Designing a minibinder against Csm2

The target was the CRISPR system Cms protein Csm2, from Gammaproteobacteria.

Target sequence: MSYQSNQNRTASINLTPIILVTPSAELYDTLAESTAKTIANPAKRGVNKASQLRGFYDELVMWEQRLRQATDIEFNQQLPLIRMINAKVAYAKGRDLVDENYFQLIRHCLNQIKDKETLRNCKLFLEAFMGFYKVYGEK

Starting binder sequence: SVEEMTVAELRADPEARRELFVVQNPGLFDRMLDLKDKEPDAELAAVQEEITQGYKKFLEALQ

Predicted starting complex, target first:
Amino acid sequence: MSYQSNQNRTASINLTPIILVTPSAELYDTLAESTAKTIANPAKRGVNKASQLRGFYDELVMWEQRLRQATDIEFNQQLPLIRMINAKVAYAKGRDLVDENYFQLIRHCLNQIKDKETLRNCKLFLEAFMGFYKVYGEK
Amino acid sequence: SVEEMTVAELRADPEARRELFVVQNPGLFDRMLDLKDKEPDAELAAVQEEITQGYKKFLEALQ
Repeated sequence: MSYQSNQNRTASINLTPIILVTPSAELYDTLAESTAKTIANPAKRGVNKASQLRGFYDELVMWEQRLRQATDIEFNQQLPLIRMINAKVAYAKGRDLVDENYFQLIRHCLNQIKDKETLRNCKLFLEAFMGFYKVYGEK
Repeated sequence: SVEEMTVAELRADPEARRELFVVQNPGLFDRMLDLKDKEPDAELAAVQEEITQGYKKFLEALQ
């Protein structure tokens, strides 16, 4: 069935290539860039402001720094607290501050965090993303 | 609704636990979002830590 409603239908972000457990050469470069271009072009005005996105990124940076010396046991104890970022982004989406594409991006990335290495890779991807977001995003 | 879930159901559902905590603390989450529209500062970091410690205590209470 190809019939669609008249509601605005923003193209879904393609999350499949964003793999944090086995980072590709493109992950921190062209993939981060294309992702930033997509998130910077929301269907609704006034969503995905850099200040909102930076806040979520900064919190993840804090977790990566805090847990660098953690044992596997200590990391696993903290993982539920890291995953609270998903709920914070969902709350921001409910307030029309971020869109579905950004929510799905963050959930996809955080759901791949299982140890210090994947946390570091998540932070590095979002760092590259935020760097490109300075170019493509509106202030 | 997450507010009607039993403790056993909450223990089995991480997303439901997070949603319940948000529903129980909307002022704290509103404060976080209001501060994010300004440049990040020490006040935003303090609210984020309050959310983290609050959720940690919420999880401990479910044990």

All structures here were computed rather than measured, so take every effect on binding as a prediction.

Step 1. The predicted affinity of the K36->Q variant, set against the starting design, came out far ahead. On the binder's second helix, lysine had rested against the target's Q52, G55 and F56, with a backbone hydrogen bond to S51. Glutamine kept all that and added a hydrogen bond to Q52, while the binder's Q48 gained one to the target's G55 backbone. A neutral amide, able to donate and accept hydrogen bonds, seemed to suit this uncharged patch. The mutation was kept.

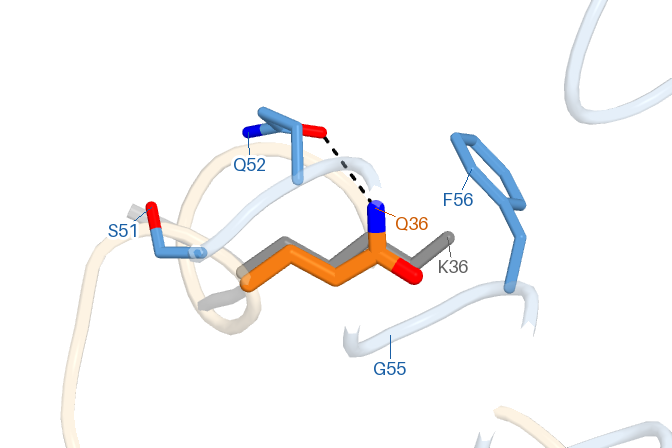
K36->Q beside the target's S51, Q52, G55 and F56, with the old side chain gray, the new one orange and target residues blue. The close-ups each come from a single predicted structure, whose polar contacts are dashed; the discussion ignores those that don't recur across predictions.

Step 2. There was reason to expect that F29->Y/M32->I made binding much weaker. In the second helix, F29 had nestled against the target's M84, K88 and Y91, and M32 against K88. The variant could not be placed reliably on the target. The added hydroxyl or the branched isoleucine might have fitted poorly around K88, but neither was tested alone.

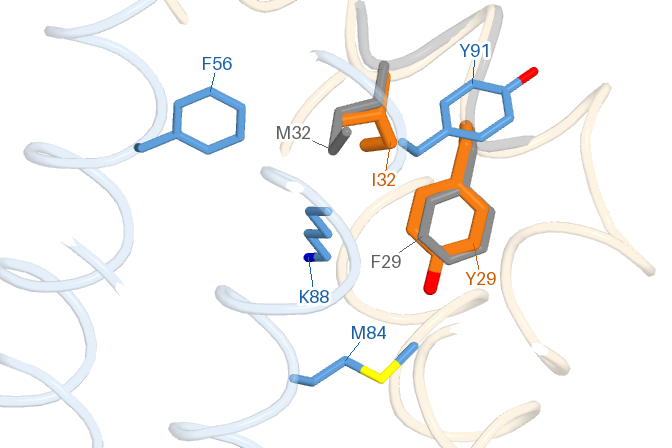
F29->Y/M32->I with the target's F56, M84, K88 and Y91.

Step 3. Per the model, binding after F29->E, relative to the best design so far, moved sharply downward, and no trustworthy complex emerged. Although the target's K88 offered a positive charge, a carboxylate was presumably a poor substitute for a ring lying against M84, Y91 and the lysine's hydrocarbon stem.

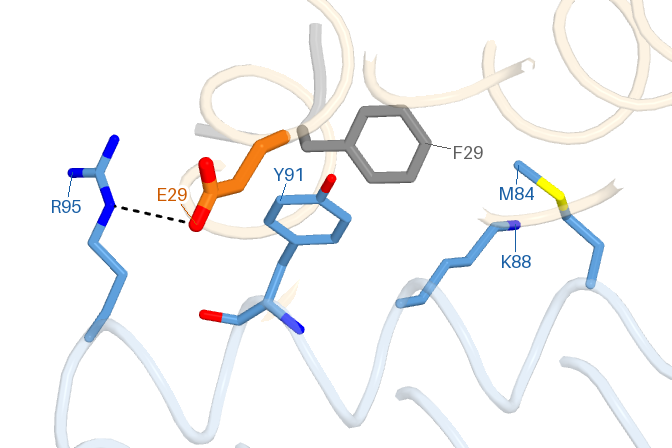
F29->E with the target's M84, K88, Y91 and R95.

Step 4. The F29->R variant was predicted to bind far less strongly, and its position on the target was again uncertain. With both charges faring badly, the likely problem was putting a flexible, charged side chain where a neutral ring had been.

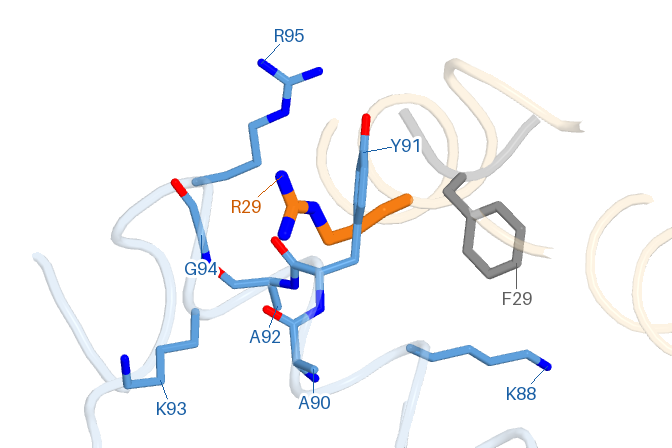
F29->R, superimposed on the earlier design's pose, with target residues including K88, Y91 and R95.

Step 5. With V22->F, the binder was expected to bind much less avidly. This second-helix valine had touched only the target's Y91, and phenylalanine reached M84 and A87 as well. However, the binder's R18 lost the target's R83, and Q48 lost G55 and E59. The larger ring may have nudged the binder out of place.

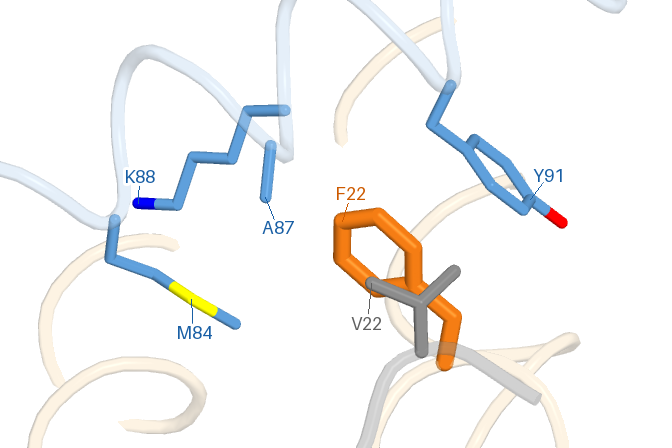
V22->F with the target's M84, A87, K88 and Y91.

Step 6. The computed affinity of the D30->E variant came out about even with the best design so far. Like aspartate, glutamate lay against the target's Y91, hydrogen-bonded to it and formed a salt bridge with R95, although the binder's P26 lost its backbone hydrogen bond to Y91. Either length of acid apparently served, and aspartate stayed.

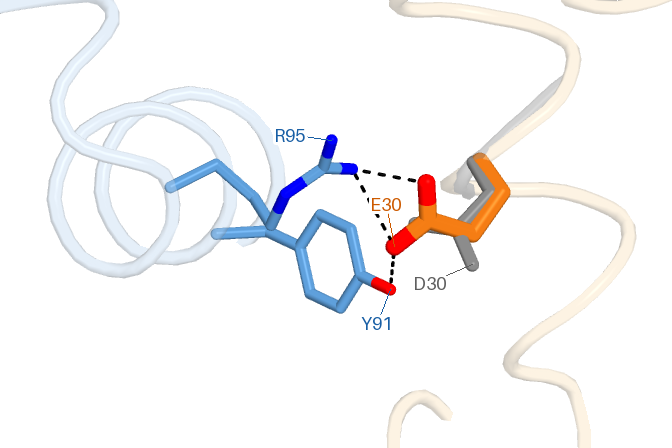
D30->E with the target's Y91 and R95.

Step 7. There was reason to expect that A12->K/P26->I made binding stronger. Position 12, in the first helix, had no lasting target contact before or after. Isoleucine 26 only grazed the target's Y91, losing the backbone hydrogen bond made with proline there. The binder's L33 also lost touch with the target's R95, and Q48 lost its bond to G55. These contacts did not explain the gain. Removing a proline might have steadied the second helix, but neither mutation was isolated. Both were carried forward.

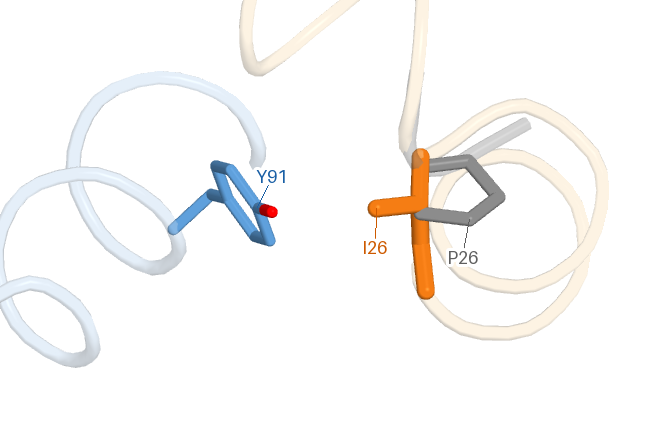
P26->I with the target's Y91.

Step 8. Per the model, binding after A42->E moved neither up nor down. Neither side chain at this third-helix position engaged the target. Elsewhere, the binder's L33 regained the target's R95, while D37 lost a hydrogen bond to Q52. A charge away from the interface seemed to matter little, and it was not kept.

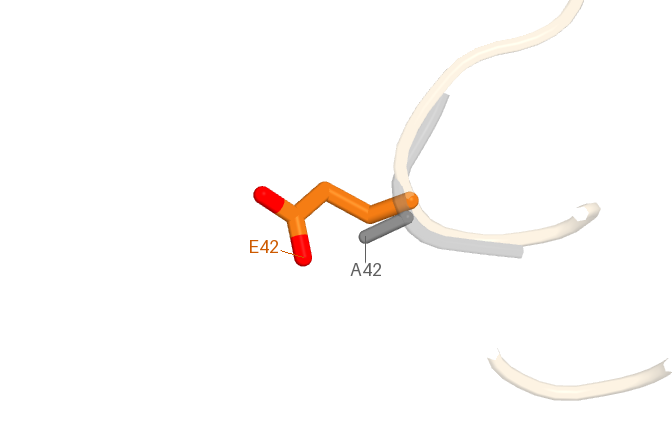
A42->E, with no target residue near enough to draw.

Step 9. The Y55->I variant was predicted to bind far less strongly. The third-helix tyrosine had leaned on the target's M84, and isoleucine touched both M84 and L81. Yet the binder's F29 came away from M84, T52 from L81, and R18 from R83. The broad ring may have supported the surrounding packing in a way this shorter side chain could not.

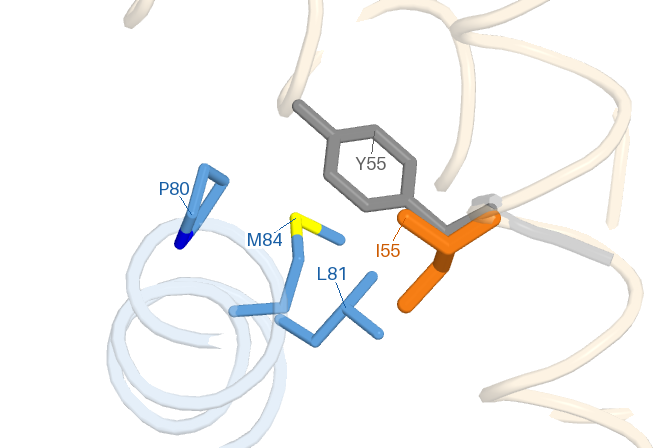
Y55->I with the target's P80, L81 and M84.

Step 10. With Q48->I, the binder was expected to hold the target much less avidly. The third-helix glutamine had lain against the target's E59, whereas the variant had no dependable binding arrangement. A branched side chain unable to hydrogen-bond was plausibly a poor neighbor for that acid and the nearby G55 backbone.

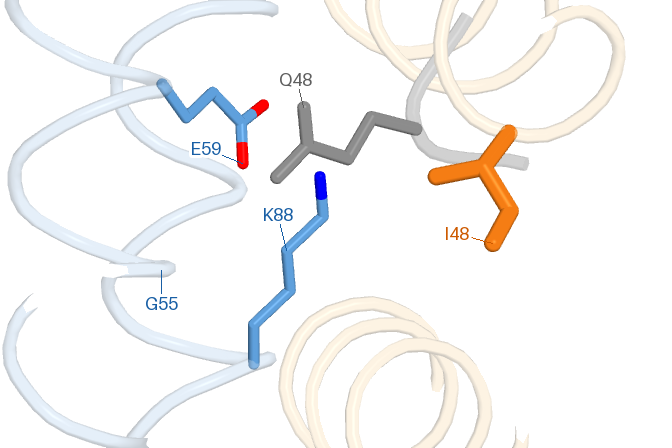
Q48->I, superimposed on the earlier design's pose, with the target's G55, E59 and K88.

Step 11. The predicted affinity of the I26->Q/I51->F variant came out far behind the best design so far. Glutamine 26 restored the backbone hydrogen bond to the target's Y91, and phenylalanine 51 met K88 as isoleucine had. Among other shifts, the binder's Q48 gained a hydrogen bond to K88, and Y55 reached the target's L81 while T52 and K56 left it. Extra bulk may have displaced the third helix, though either mutation could have caused the drop.

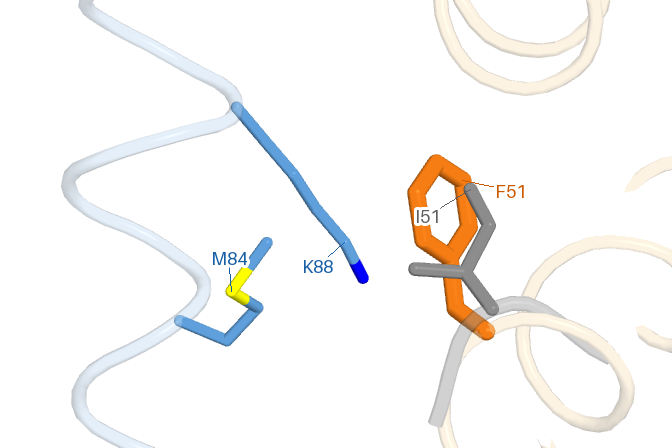
I51->F with the target's M84 and K88.

Step 12. There was reason to expect that D30->I made binding weaker. Isoleucine still touched the target's Y91 but gave up the hydrogen bond to it and the salt bridge with R95. Since glutamate had been tolerated, the carboxylate appeared to be what counted.

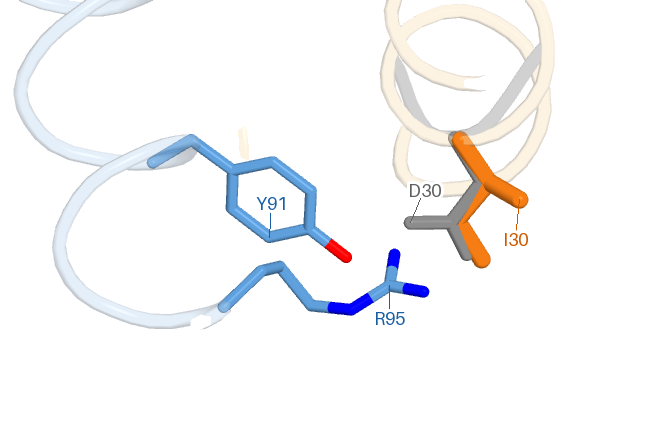
D30->I with the target's Y91 and R95.

Step 13. Per the model, binding after P40->A moved upward. Neither residue, in the loop between the second and third helices, made steady contact with the target. The binder's L33 recovered the target's R95, while Q36 lost its backbone hydrogen bond to S51, and D37 its bond to Q52. The contacts gave no clear explanation, though a less constrained loop might have let the helices settle better. The mutation was kept.

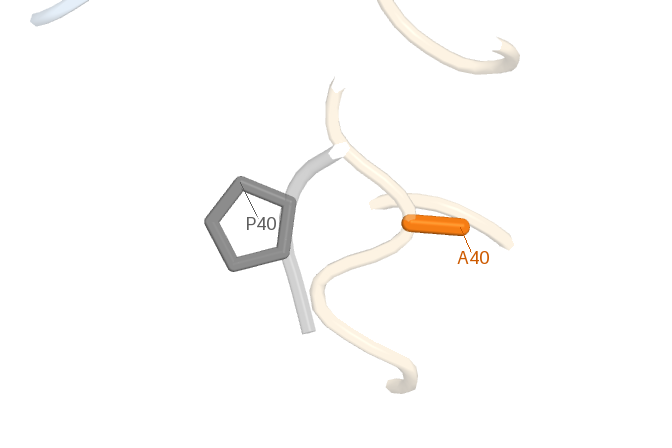
P40->A, with no target residue in drawing range.

Step 14. The Q48->Y variant was predicted to bind about as strongly as the best design so far. In that design, Q48 again hydrogen-bonded to the target's G55 backbone while resting on E59, and tyrosine did both too. Together with the isoleucine result, this suggested that reach and a hydrogen-bonding group mattered more than exact shape. Glutamine stayed.

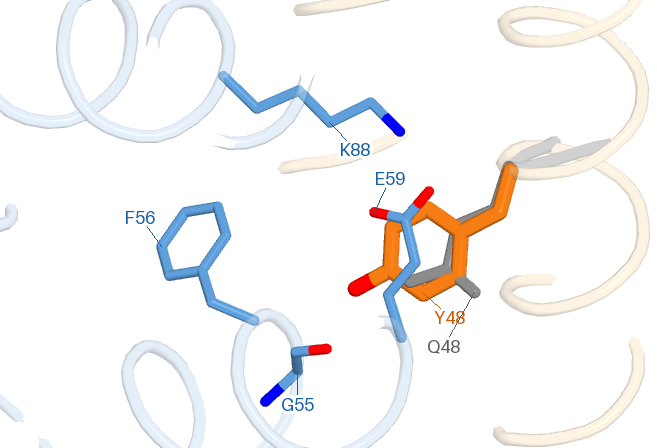
Q48->Y with the target's G55, F56, E59 and K88.

Step 15. With Y55->M, the binder was predicted to bind less avidly. Like isoleucine, methionine kept the target's M84 and added L81, while the binder's R18 and T52 lost R83 and L81, respectively. This time F29 stayed on M84, perhaps explaining the milder decline. Hydrophobicity alone did not seem to replace tyrosine.

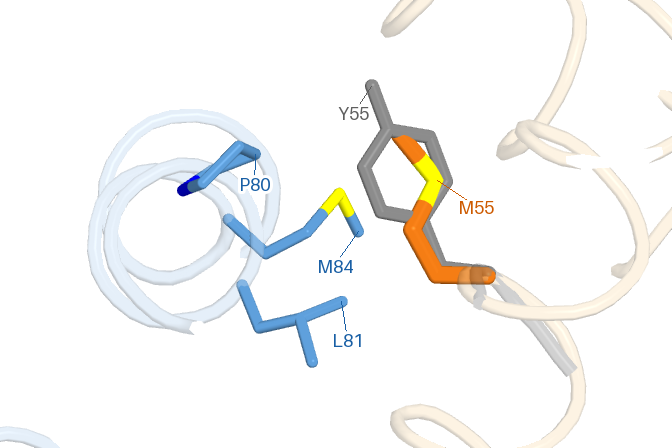
Y55->M with the target's P80, L81 and M84.

Step 16. The modelled affinity of the E49->R/K56->E variant came out roughly even. In the third helix, arginine 49 gave up the salt bridge with the target's R66, while glutamate 56 settled against L81, which lysine had only brushed. The binder's Q48 traded packing against the target's E59 for hydrogen bonds to E59 and K88. Either the salt bridge mattered little or the gains offset it. Neither mutation was kept.

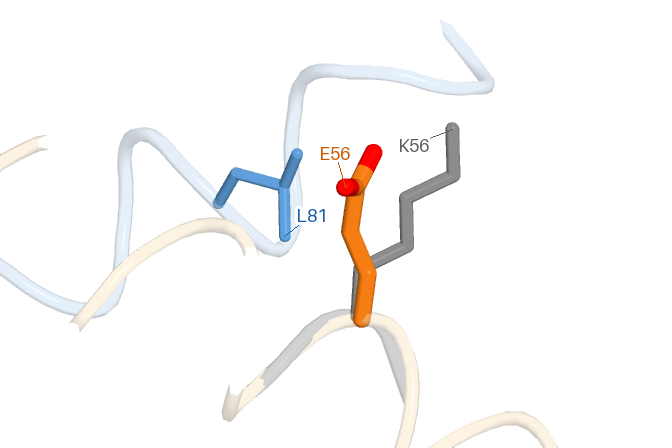
K56->E with the target's L81.

Step 17. There was reason to expect that L44->F made binding weaker. This third-helix leucine had skimmed the target's G55, and phenylalanine sat more fully against it. The binder's Q36 and Q48 gained hydrogen bonds, but their packing against the target's F56 and E59, respectively, disappeared, as did the backbone hydrogen bond between L33 and the target's Q52. The ring may have crowded a snug region.

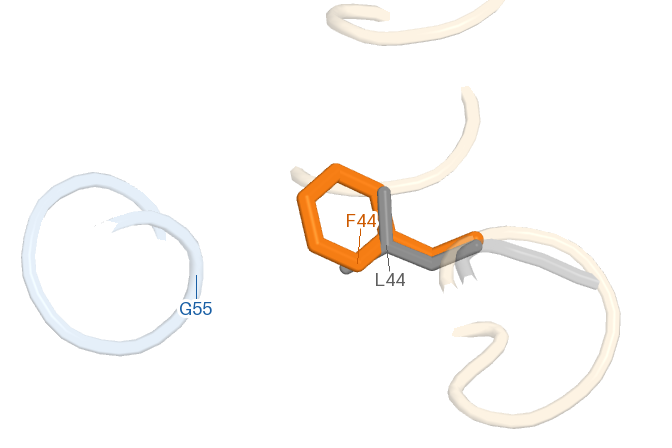
L44->F with the target's G55.

Step 18. Per the model, binding after F29->H stayed about level. Histidine kept the target's Y91 but lost M84 and K88, and the binder's L33 slipped off the target's R95. A flat, largely uncharged ring on Y91 might therefore have been enough, offering something glutamate and arginine could not. Tyrosine, tried only alongside M32->I, remained an open question. Phenylalanine stayed.

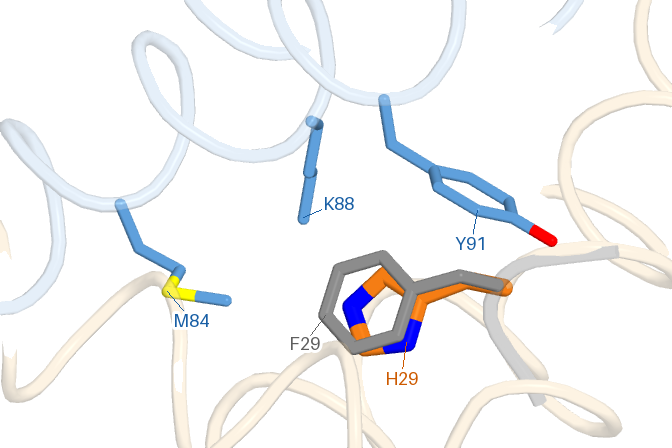
F29->H with the target's M84, K88 and Y91.

The best design overall came from step 13 and carried A12->K/P26->I/K36->Q/P40->A. It was predicted to bind far more strongly than the starting design, with a confidently modelled interface.

Final binder sequence: SVEEMTVAELRKDPEARRELFVVQNIGLFDRMLDLQDKEADAELAAVQEEITQGYKKFLEALQ

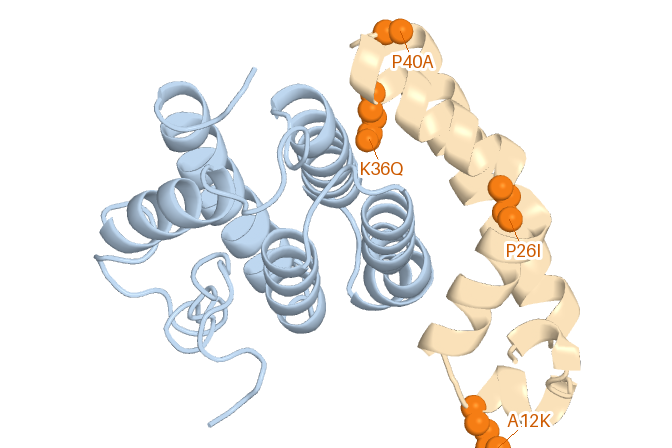
The whole final complex, with the target pale blue, the binder pale orange and the side chains that differ from the start as orange spheres.

So what did this target want? The predictions favored a binder whose second and third helices covered the target's M84, K88 and Y91, with a neutral ring at binder position 29, phenylalanine or histidine, and tyrosine at 55. The binder's R18, F21, M32, L33, I51 and T52 completed that surface, though none was tested alone. Around it, the predictions favored an acid at 30 for the target's Y91 and R95, glutamine at 36 for Q52, and glutamine or tyrosine at 48 for G55 and E59. They also favored alanine over proline at 40 and, as a pair, lysine at 12 with isoleucine at 26.

The changes to avoid, by the same predictions, were glutamate or arginine at 29, isoleucine at 30 or 48, aliphatic replacements at 55, and phenylalanine at 22 or 44. New contacts at a mutated position often came with lost contacts elsewhere, and the fit of the whole interface appeared to matter more.